# Mutating a nanobody against bacterial L-rhamnose mutarotase

Target, bacterial L-rhamnose mutarotase: MKRIAEIIRVKKDRLSEYVKLHNNIPDEVLVEIKKANISNYSIFLDKETLFAYFEYTGDDFERDMSRMAKSEIIKIWWRKTDLCQEPFLDRDQGDWWKKLEQVFLWSK

Starting nanobody, numbered sequentially rather than by an antibody scheme: QVQLQESGGGLVQAGGSLRLSCAASGNIIEDYRMGWYRQAPGKEREFVAAIALSGYTDYADSVKGRFTISRDNAKNTVYLQMNSLKPEDTAVYYCASYYGAYWGQGTQVTVSS

Structure prediction before any mutation:
């Protein structure tokens, strides 16, 4: 199991839109997330910073993400969310969200 | 079915320029972050450039200031303008969509010294 934490900014003028999108997330998007072996997916907001946490229980993360990216419902969903987001300049090259380092784990 | 097709590769002298094109079937360019990757013989494939739907761009350090990614949504096409080419830019260049859901077949770029 992999624990993934990532951050990205939300554009100031799109913050309410981003929150409203997630209050009305289509069930089909959630089905695709589950099929990608993703669980305990949460997004937190502080000012204009979005903090995402999720757990991955599959065998091949890149393959599962590639399969999810082919879903038409996911493409429509990501189009809407990507337009609300603003990437951090110091993210890894090629990434959209900035990956965070895990510095502590207690699993009980 | 989605297909990506690269074009514009070839042989060029060091210091020269090439423009690569990636044409997509369907409207994949509007739906995705698109990127360019390259692979030299005996090396792992590496990131070159990406462009988001919102227009944000990203570049590998080795190409910053020399390469420019752009998109034309009306033509469903992404471009890579490569200037000041160096022999170390020699590789097969691939166009890819977000999370590598779709990849092109690649176009060869060879930079002679």

All structures here are computer models, and every binding outcome is a prediction drawn from them rather than a measurement.

## Step 1: Tyr32→Gln

With Tyr32→Gln in the binder's CDR1, the design ranks higher than the start. Tyrosine hydrogen-bonds to the backbone of the target's Ala69 and rests against Ala69 and Lys75. Glutamine keeps the hydrogen bond and the Lys75 contact, suggesting that a slimmer polar side chain is enough here. Elsewhere, binder Tyr56 gains a hydrogen bond to target Glu86, while binder Asp31 stops leaning on Lys75. This becomes the running best.

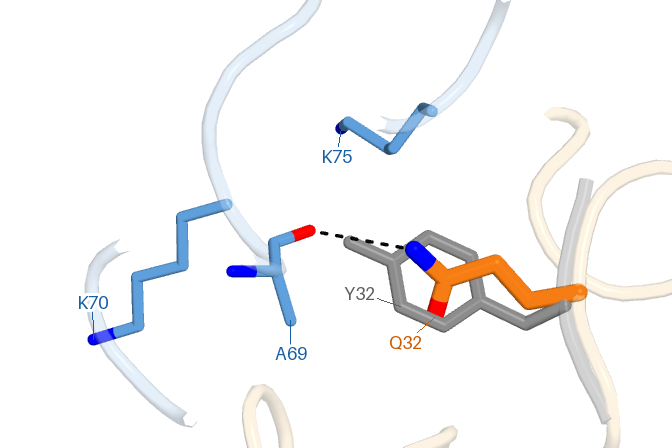
Tyr32→Gln beside target Ala69, Lys70 and Lys75, with the old side chain gray, the new one orange and target residues blue. Only one of the repeated predictions is pictured each time, with dashes for its possible hydrogen bonds; a bond that most other predictions lack is treated as absent in the text.

## Step 2: Ala52→Ser, Tyr98→Val, Gly100→Phe

Ala52→Ser in CDR2, with Tyr98→Val and Gly100→Phe in CDR3, ranks higher and is carried forward. Each position keeps its target partner: Ser52 touches Trp96, Val98 touches Trp78, and Phe100 hydrogen-bonds through its backbone to Ser66. Binder Ser54 gains a hydrogen bond to target Lys11, and binder Leu53 and Tyr99 settle against Leu83 and Ser66, respectively, though Tyr56 loses its bond to Glu86. The loops may sit better overall, but no single mutation can take the credit.

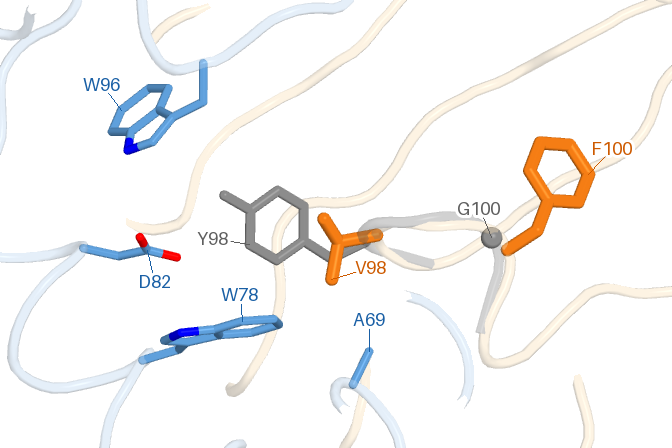
Tyr98→Val and Gly100→Phe, shown with target Ala69, Trp78, Asp82 and Trp96.

## Step 3: Tyr99→Asn

Tyr99→Asn in CDR3 ranks far lower than the running best. Tyrosine lies across the target's helical Met65, Ser66 and Trp78, and its backbone hydrogen-bonds to Ser66. Asparagine touches only Ala69, and binder Ile28 also loses target Lys75. A short amide probably cannot cover the largely nonpolar surface that the ring does.

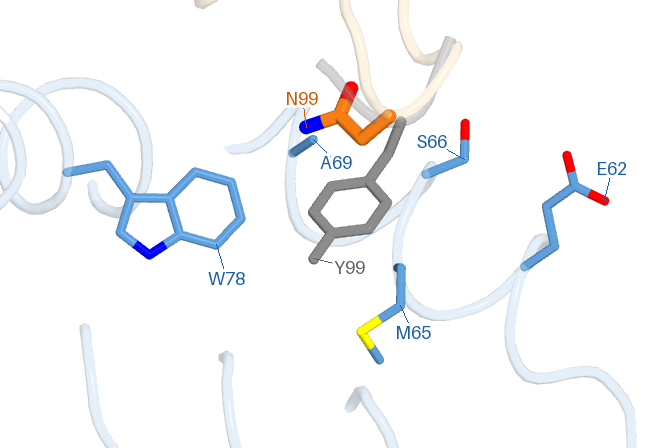
Tyr99→Asn among target Met65, Ser66, Ala69 and Trp78.

## Step 4: Arg33→His, Ser52→Arg, Asp58→Asn

The design ranks far lower with Arg33→His in CDR1 plus Ser52→Arg and Asp58→Asn in CDR2. Arg33 makes a salt bridge to the target's Asp82 and lies against Trp96. His33 merely touches Asp82, while Arg52 takes over both roles. Asn58 loses aspartate's hydrogen bond to the target's Gly94 backbone, and binder Leu53 and Ile28 lose contacts too. Supplying the salt bridge from another position appears insufficient in this combination.

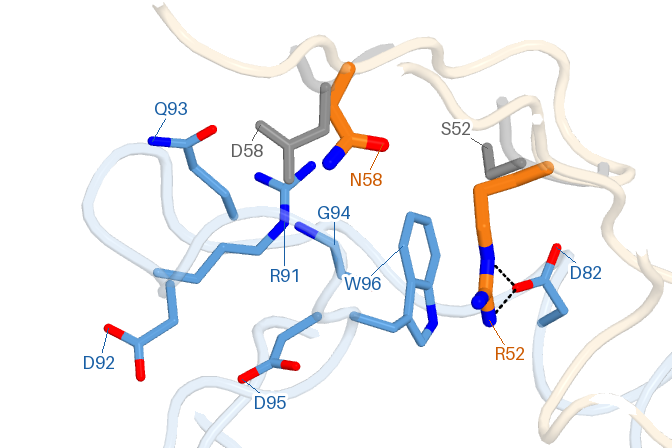
Asp58→Asn and Ser52→Arg near target Asp82, Gln93, Gly94 and Trp96.

## Step 5: Ala101→Glu

On its own, Ala101→Glu in CDR3 ranks far lower. Alanine sits against the target's Ala69 and Lys70, whereas the glutamate variant cannot be placed reliably on the target. A nearby lysine might seem to invite an acid, but this spot probably has too little room for a long, charged side chain.

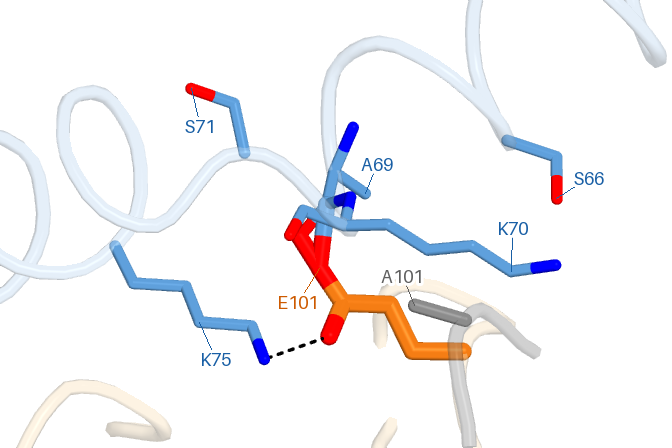
Ala101→Glu beside target Ser66, Ala69, Lys70 and Lys75.

## Step 6: Asp31→Glu, Ser54→His, Tyr56→Ile

Combining Asp31→Glu, Ser54→His and Tyr56→Ile gives a design that ranks far lower. In the running best, Asp31 pairs with the target's Arg79, Ser54 hydrogen-bonds to Lys11, and Tyr56 covers the loop residues Glu86, Pro87 and Trp96. The variant has no dependable binding geometry. Losing a flat ring against proline and tryptophan is one plausible cause, though the three effects cannot be separated.

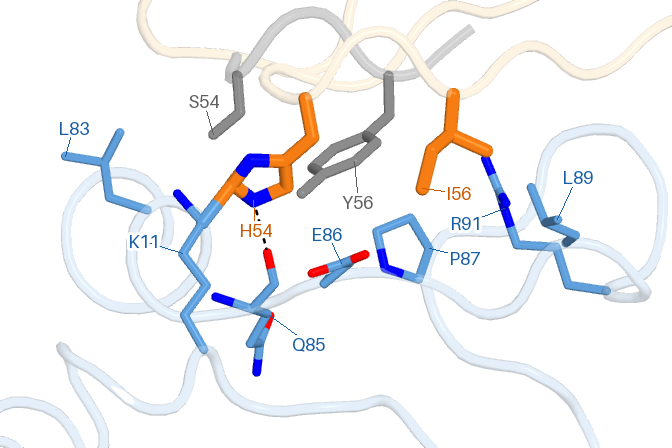
Tyr56→Ile and Ser54→His near target Lys11, Leu83, Glu86 and Pro87.

## Step 7: Leu53→Phe

Leu53→Phe in CDR2 ranks lower. Leucine fits against Arg79, Asp82 and Leu83 on a target helix, and phenylalanine keeps only Arg79 and Leu83. Binder Ser54 loses its bond to target Lys11, and binder Gln32 replaces Ile28 against Lys75. The rigid ring seems to fit this patch less well than a branched aliphatic chain.

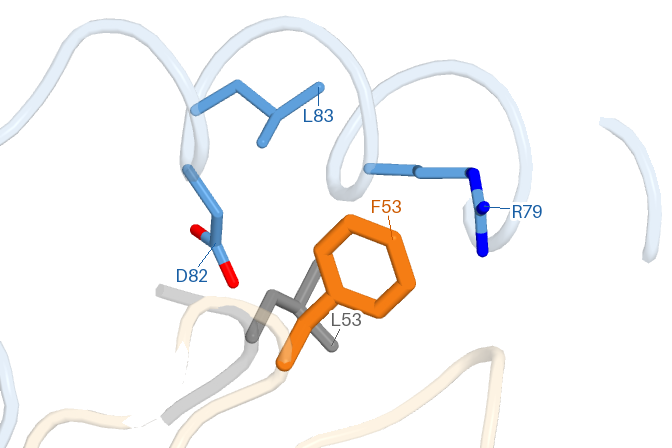
Leu53→Phe against target Arg79, Asp82 and Leu83.

## Step 8: Arg33→Lys, Ser54→Ile, Tyr56→Met

Together, Arg33→Lys, Ser54→Ile and Tyr56→Met rank far lower. The model finds no convincing placement, so the old contacts with the target's Asp82, Trp96, Lys11, Glu86 and Pro87 have no clear successors. Lysine keeps arginine's charge but lacks its flat guanidinium group, isoleucine has no hydroxyl, and methionine has no ring. Any of these could matter.

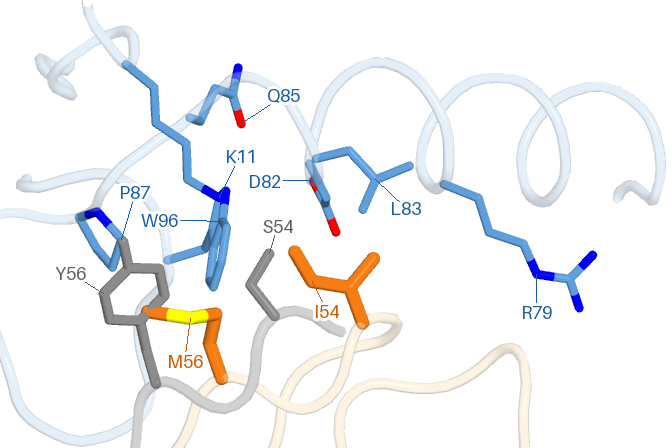
Tyr56→Met and Ser54→Ile with target Lys11, Leu83, Pro87 and Trp96.

## Step 9: Ile28→Pro

With Ile28→Pro in CDR1, the design ranks about level with the running best. Isoleucine touches the target's Lys75, while proline makes no lasting contact. Binder Leu53 and Tyr99 also lose their respective contacts with target Leu83 and Ser66. These losses appear to cost little, and the running best keeps Ile28.

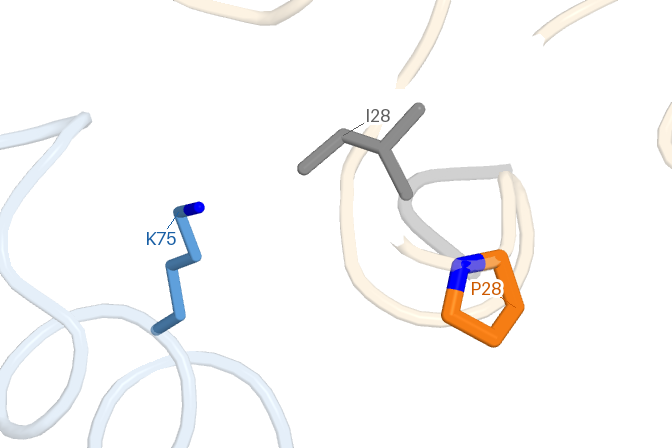
Ile28→Pro next to target Lys75.

## Step 10: Gln32→Glu, Tyr99→Gln, Tyr102→Asp

Gln32→Glu, Tyr99→Gln and Tyr102→Asp leave the design ranking far lower, with its position on the target uncertain. Glutamate lacks the amide hydrogen that Gln32 can donate to the target's Ala69 backbone. Two CDR3 rings also go: Tyr99, which covers target Met65 and Trp78, and Tyr102, which lies along Lys70 and Lys75 and hydrogen-bonds to the latter. Acids near those lysines apparently do not compensate.

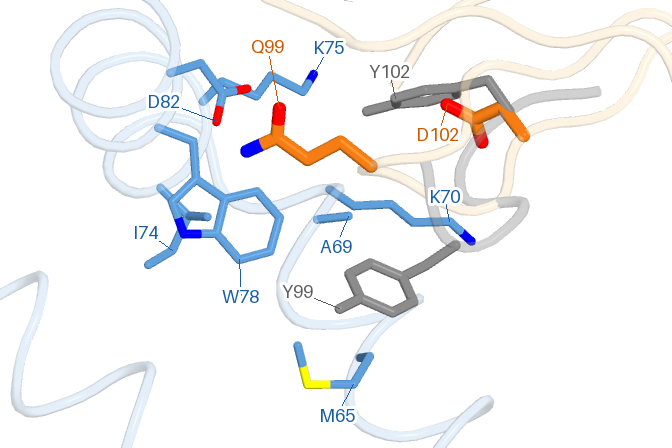
Tyr99→Gln and Tyr102→Asp, laid onto the earlier design's pose, with target Met65, Lys70, Lys75 and Trp78.

## Step 11: Arg33→Tyr, Tyr56→Arg, Phe100→His

The variant carrying Arg33→Tyr, Tyr56→Arg and Phe100→His ranks far lower and yields no trustworthy complex. Tyr33 cannot form a salt bridge to the target's Asp82, and Arg56 puts a flexible charge where a ring meets Pro87 and Trp96. Phe100 bonds to target Ser66 through its backbone, which histidine could do in principle, so the other two mutations are the likelier causes.

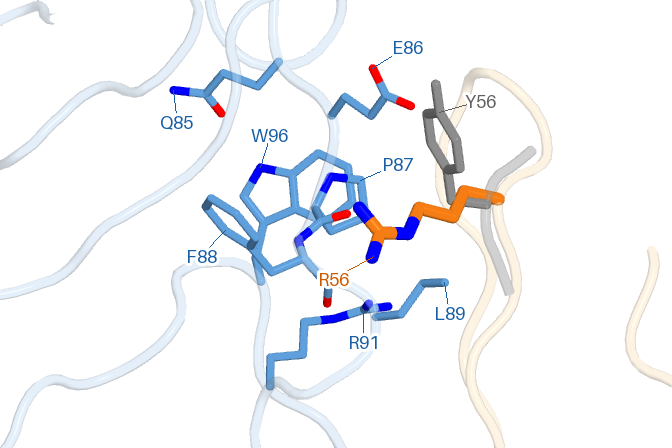
Tyr56→Arg, laid onto the earlier design's pose, near target Glu86, Pro87, Arg91 and Trp96.

## Step 12: Tyr56→Gly, Val98→Phe, Ala101→Val

Tyr56→Gly with Val98→Phe and Ala101→Val ranks far lower. Glycine removes the side chain that covers the target's Glu86, Pro87 and Trp96. The other two add bulk where Val98 meets target Trp78 and Ala101 meets Ala69 and Lys70. Lost packing and crowding are both possible, but the modeled placement is too uncertain to distinguish them.

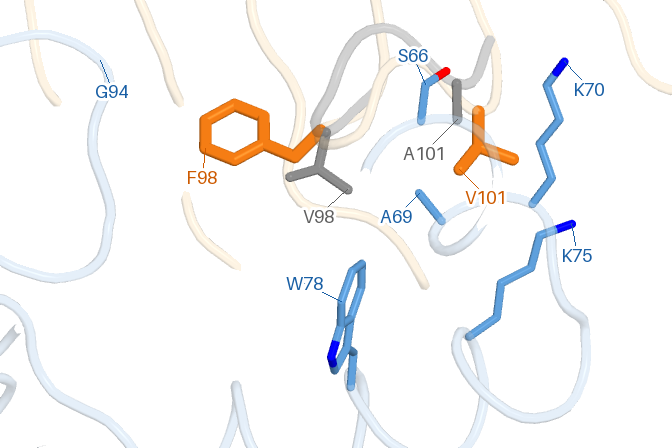
Val98→Phe and Ala101→Val, laid onto the earlier design's pose, with target Ala69, Lys70 and Trp78.

## Step 13: Arg33→Ile, Leu53→Asn, Thr57→Trp

Making Arg33→Ile, Leu53→Asn and Thr57→Trp at once produces a far lower rank. No reliable new contacts can be read. Isoleucine removes the charge facing the target's Asp82, and asparagine puts a polar group beside Leu83, both plausible penalties. Thr57 in CDR2 only grazes target Arg91, so its old contacts say little about tryptophan's effect.

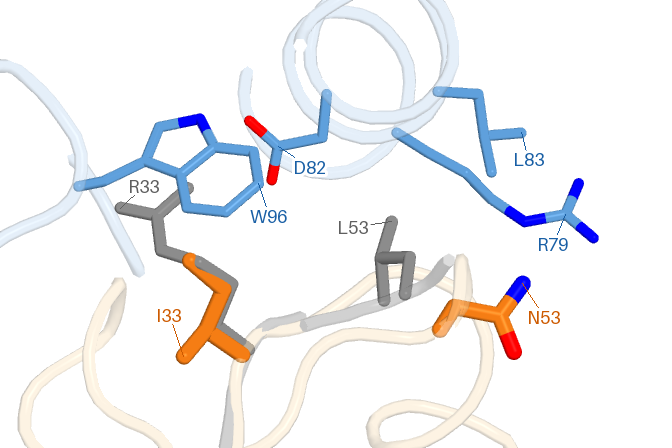
Arg33→Ile and Leu53→Asn, laid onto the earlier design's pose, with target Arg79, Asp82, Leu83 and Trp96.

## Step 14: Glu30→Arg, Leu53→Ile, Ser54→Gly

Glu30→Arg in CDR1, with Leu53→Ile and Ser54→Gly, ranks higher and becomes the running best. Ile53 keeps leucine's contacts with the target's Arg79, Asp82 and Leu83. Arg30, however, trades a salt bridge to Arg79 for a close like charge, and Gly54 gives up the Lys11 hydrogen bond and only brushes Leu83. Binder Tyr59 gains a backbone hydrogen bond to target Gln93, while Ile28 leaves Lys75. CDR2 may settle more comfortably, but the contacts do not clearly explain the gain.

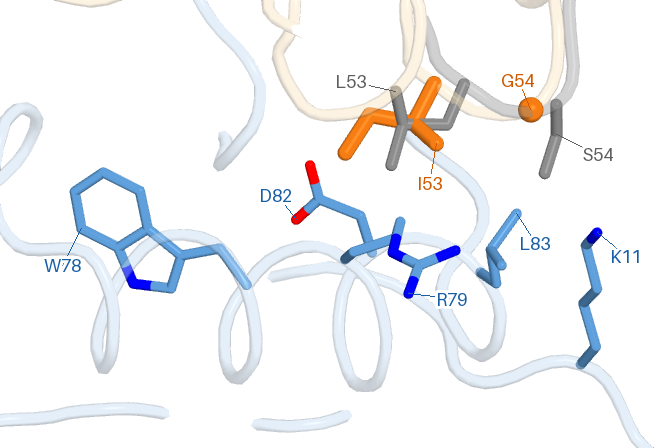
Leu53→Ile and Ser54→Gly beside target Lys11, Arg79, Asp82 and Leu83.

## Step 15: Asp31→Asn, Tyr56→Phe, Tyr99→Phe

Against the new running best, Asp31→Asn, Tyr56→Phe and Tyr99→Phe rank far lower. The complex is too uncertain to show new contacts. Asparagine removes the charge paired with the target's Arg79. Both tyrosines lose their hydroxyls, with Tyr56 now also touching target Lys11 in the running best. Keeping the rings is not enough here, though the lost salt bridge alone could be responsible.

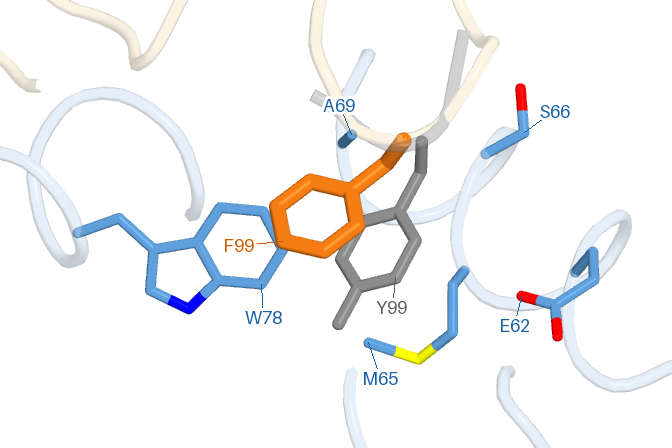
Tyr99→Phe, laid onto the earlier design's pose, with target Glu62, Met65, Ser66 and Trp78.

## Step 16: Gln32→Tyr, Gly54→Ser, Val98→Tyr

Restoring three starting residues through Gln32→Tyr, Gly54→Ser and Val98→Tyr ranks far lower. Tyr32 keeps the bond to the target's Ala69 backbone and adds Lys75, with which binder Asp31 also gains a salt bridge. Ser54 only skims target Lys11, Asp82 and Leu83. Tyr98 still touches target Trp78, but binder Tyr99 loses Trp78 and Ser66, and Tyr59 loses its bond to Gln93. The larger residues may push Tyr99 out of place.

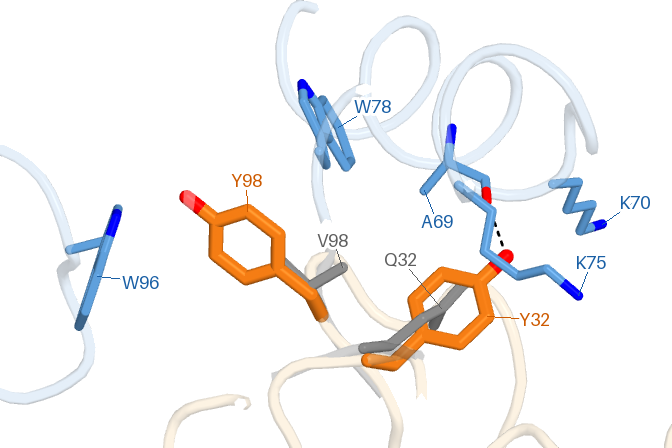
Gln32→Tyr and Val98→Tyr with target Ala69, Lys75 and Trp78.

## Step 17: Arg30→Trp, Arg33→Leu, Ala101→Glu

A far lower rank follows Arg30→Trp, Arg33→Leu and Ala101→Glu, and the binder has no well-defined position. Trp30 removes the like charge near the target's Arg79, but Leu33 cannot pair with Asp82. Glu101 again replaces the small residue against target Ala69 and Lys70. Its effect in step 5 suggests it could account for this result by itself.

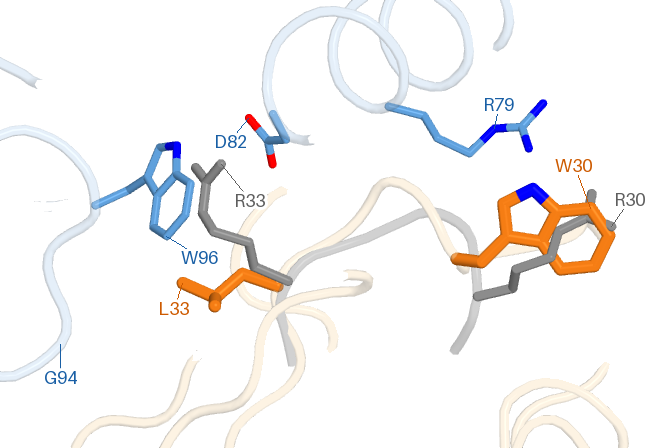
Arg33→Leu and Arg30→Trp, laid onto the earlier design's pose, near target Arg79, Asp82 and Trp96.

## Step 18: Tyr99→Asn

Applied to the current running best, Tyr99→Asn ranks lower. This time asparagine keeps the target's Met65 and the backbone hydrogen bond to Ser66, but loses the packing against Ser66 and Trp78. The retained contacts may explain the milder drop than in step 3. In both backgrounds, the smaller residue fails to reach Trp78.

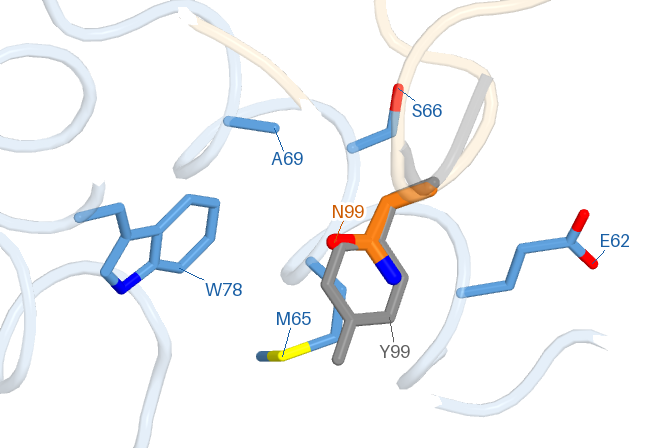
Tyr99→Asn with target Met65, Ser66, Ala69 and Trp78.

## Step 19: Ser52→Asp, Tyr56→Asp, Tyr59→Phe

The CDR2 mutations Ser52→Asp, Tyr56→Asp and Tyr59→Phe rank far lower, without a credible docked arrangement. Ser52 and Tyr56 both touch the target's Trp96, so two acids now replace its neutral partners, near the acidic target residues Asp82 and Glu86. Repulsion and lost packing are likely. Tyr59 bonds to target Gln93 through its backbone, making phenylalanine a less obvious cause.

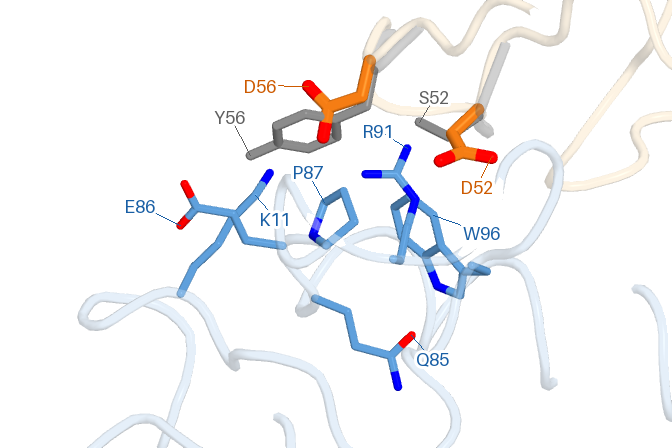
Tyr56→Asp and Ser52→Asp, laid onto the earlier design's pose, near target Lys11, Glu86, Pro87 and Trp96.

## The resulting design

The best design overall comes from step 14. It carries Glu30→Arg, Tyr32→Gln, Ala52→Ser, Leu53→Ile, Ser54→Gly, Tyr98→Val and Gly100→Phe. It ranks far higher than the start, and its interface is predicted with confidence.

Final sequence: QVQLQESGGGLVQAGGSLRLSCAASGNIIRDQRMGWYRQAPGKEREFVAAISIGGYTDYADSVKGRFTISRDNAKNTVYLQMNSLKPEDTAVYYCASVYFAYWGQGTQVTVSS

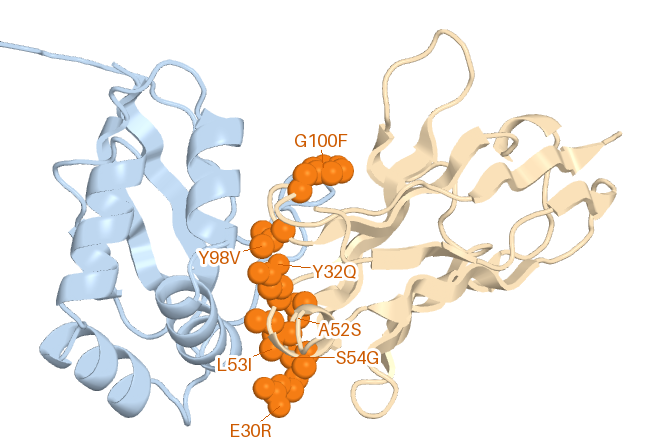
The whole final complex, with the target pale blue, the binder pale orange and side chains that differ from the start as orange spheres.

## What this target wants from a binder

On the target's helices, the predictions favor Tyr99 across Met65, Ser66 and Trp78, a small Ala101 against Ala69 and Lys70, and a branched aliphatic residue at binder position 53 against Arg79, Asp82 and Leu83. They also prefer glutamine to tyrosine at position 32, bonding to the target's Ala69 backbone. These preferences each have support from a single mutation.

The rest is less certain because the mutations come in groups. The predictions favor keeping binder Arg33 paired with target Asp82, Asp31 paired with Arg79, Tyr56 over Pro87 and Trp96, and Tyr102 along Lys70 and Lys75. Compact residues at binder positions 52, 54 and 98 accompany the higher ranks. Binder Phe47, Asp58, Tyr59 and Asp61 hold the target loop at Gln93 and Gly94.

The changes to avoid are asparagine at binder position 99, glutamate at 101 and phenylalanine at 53. Every variant that replaces Arg33 or Tyr56 also ranks far lower. In these models, close shape fit seems a better guide than adding a charge opposite a charged target residue.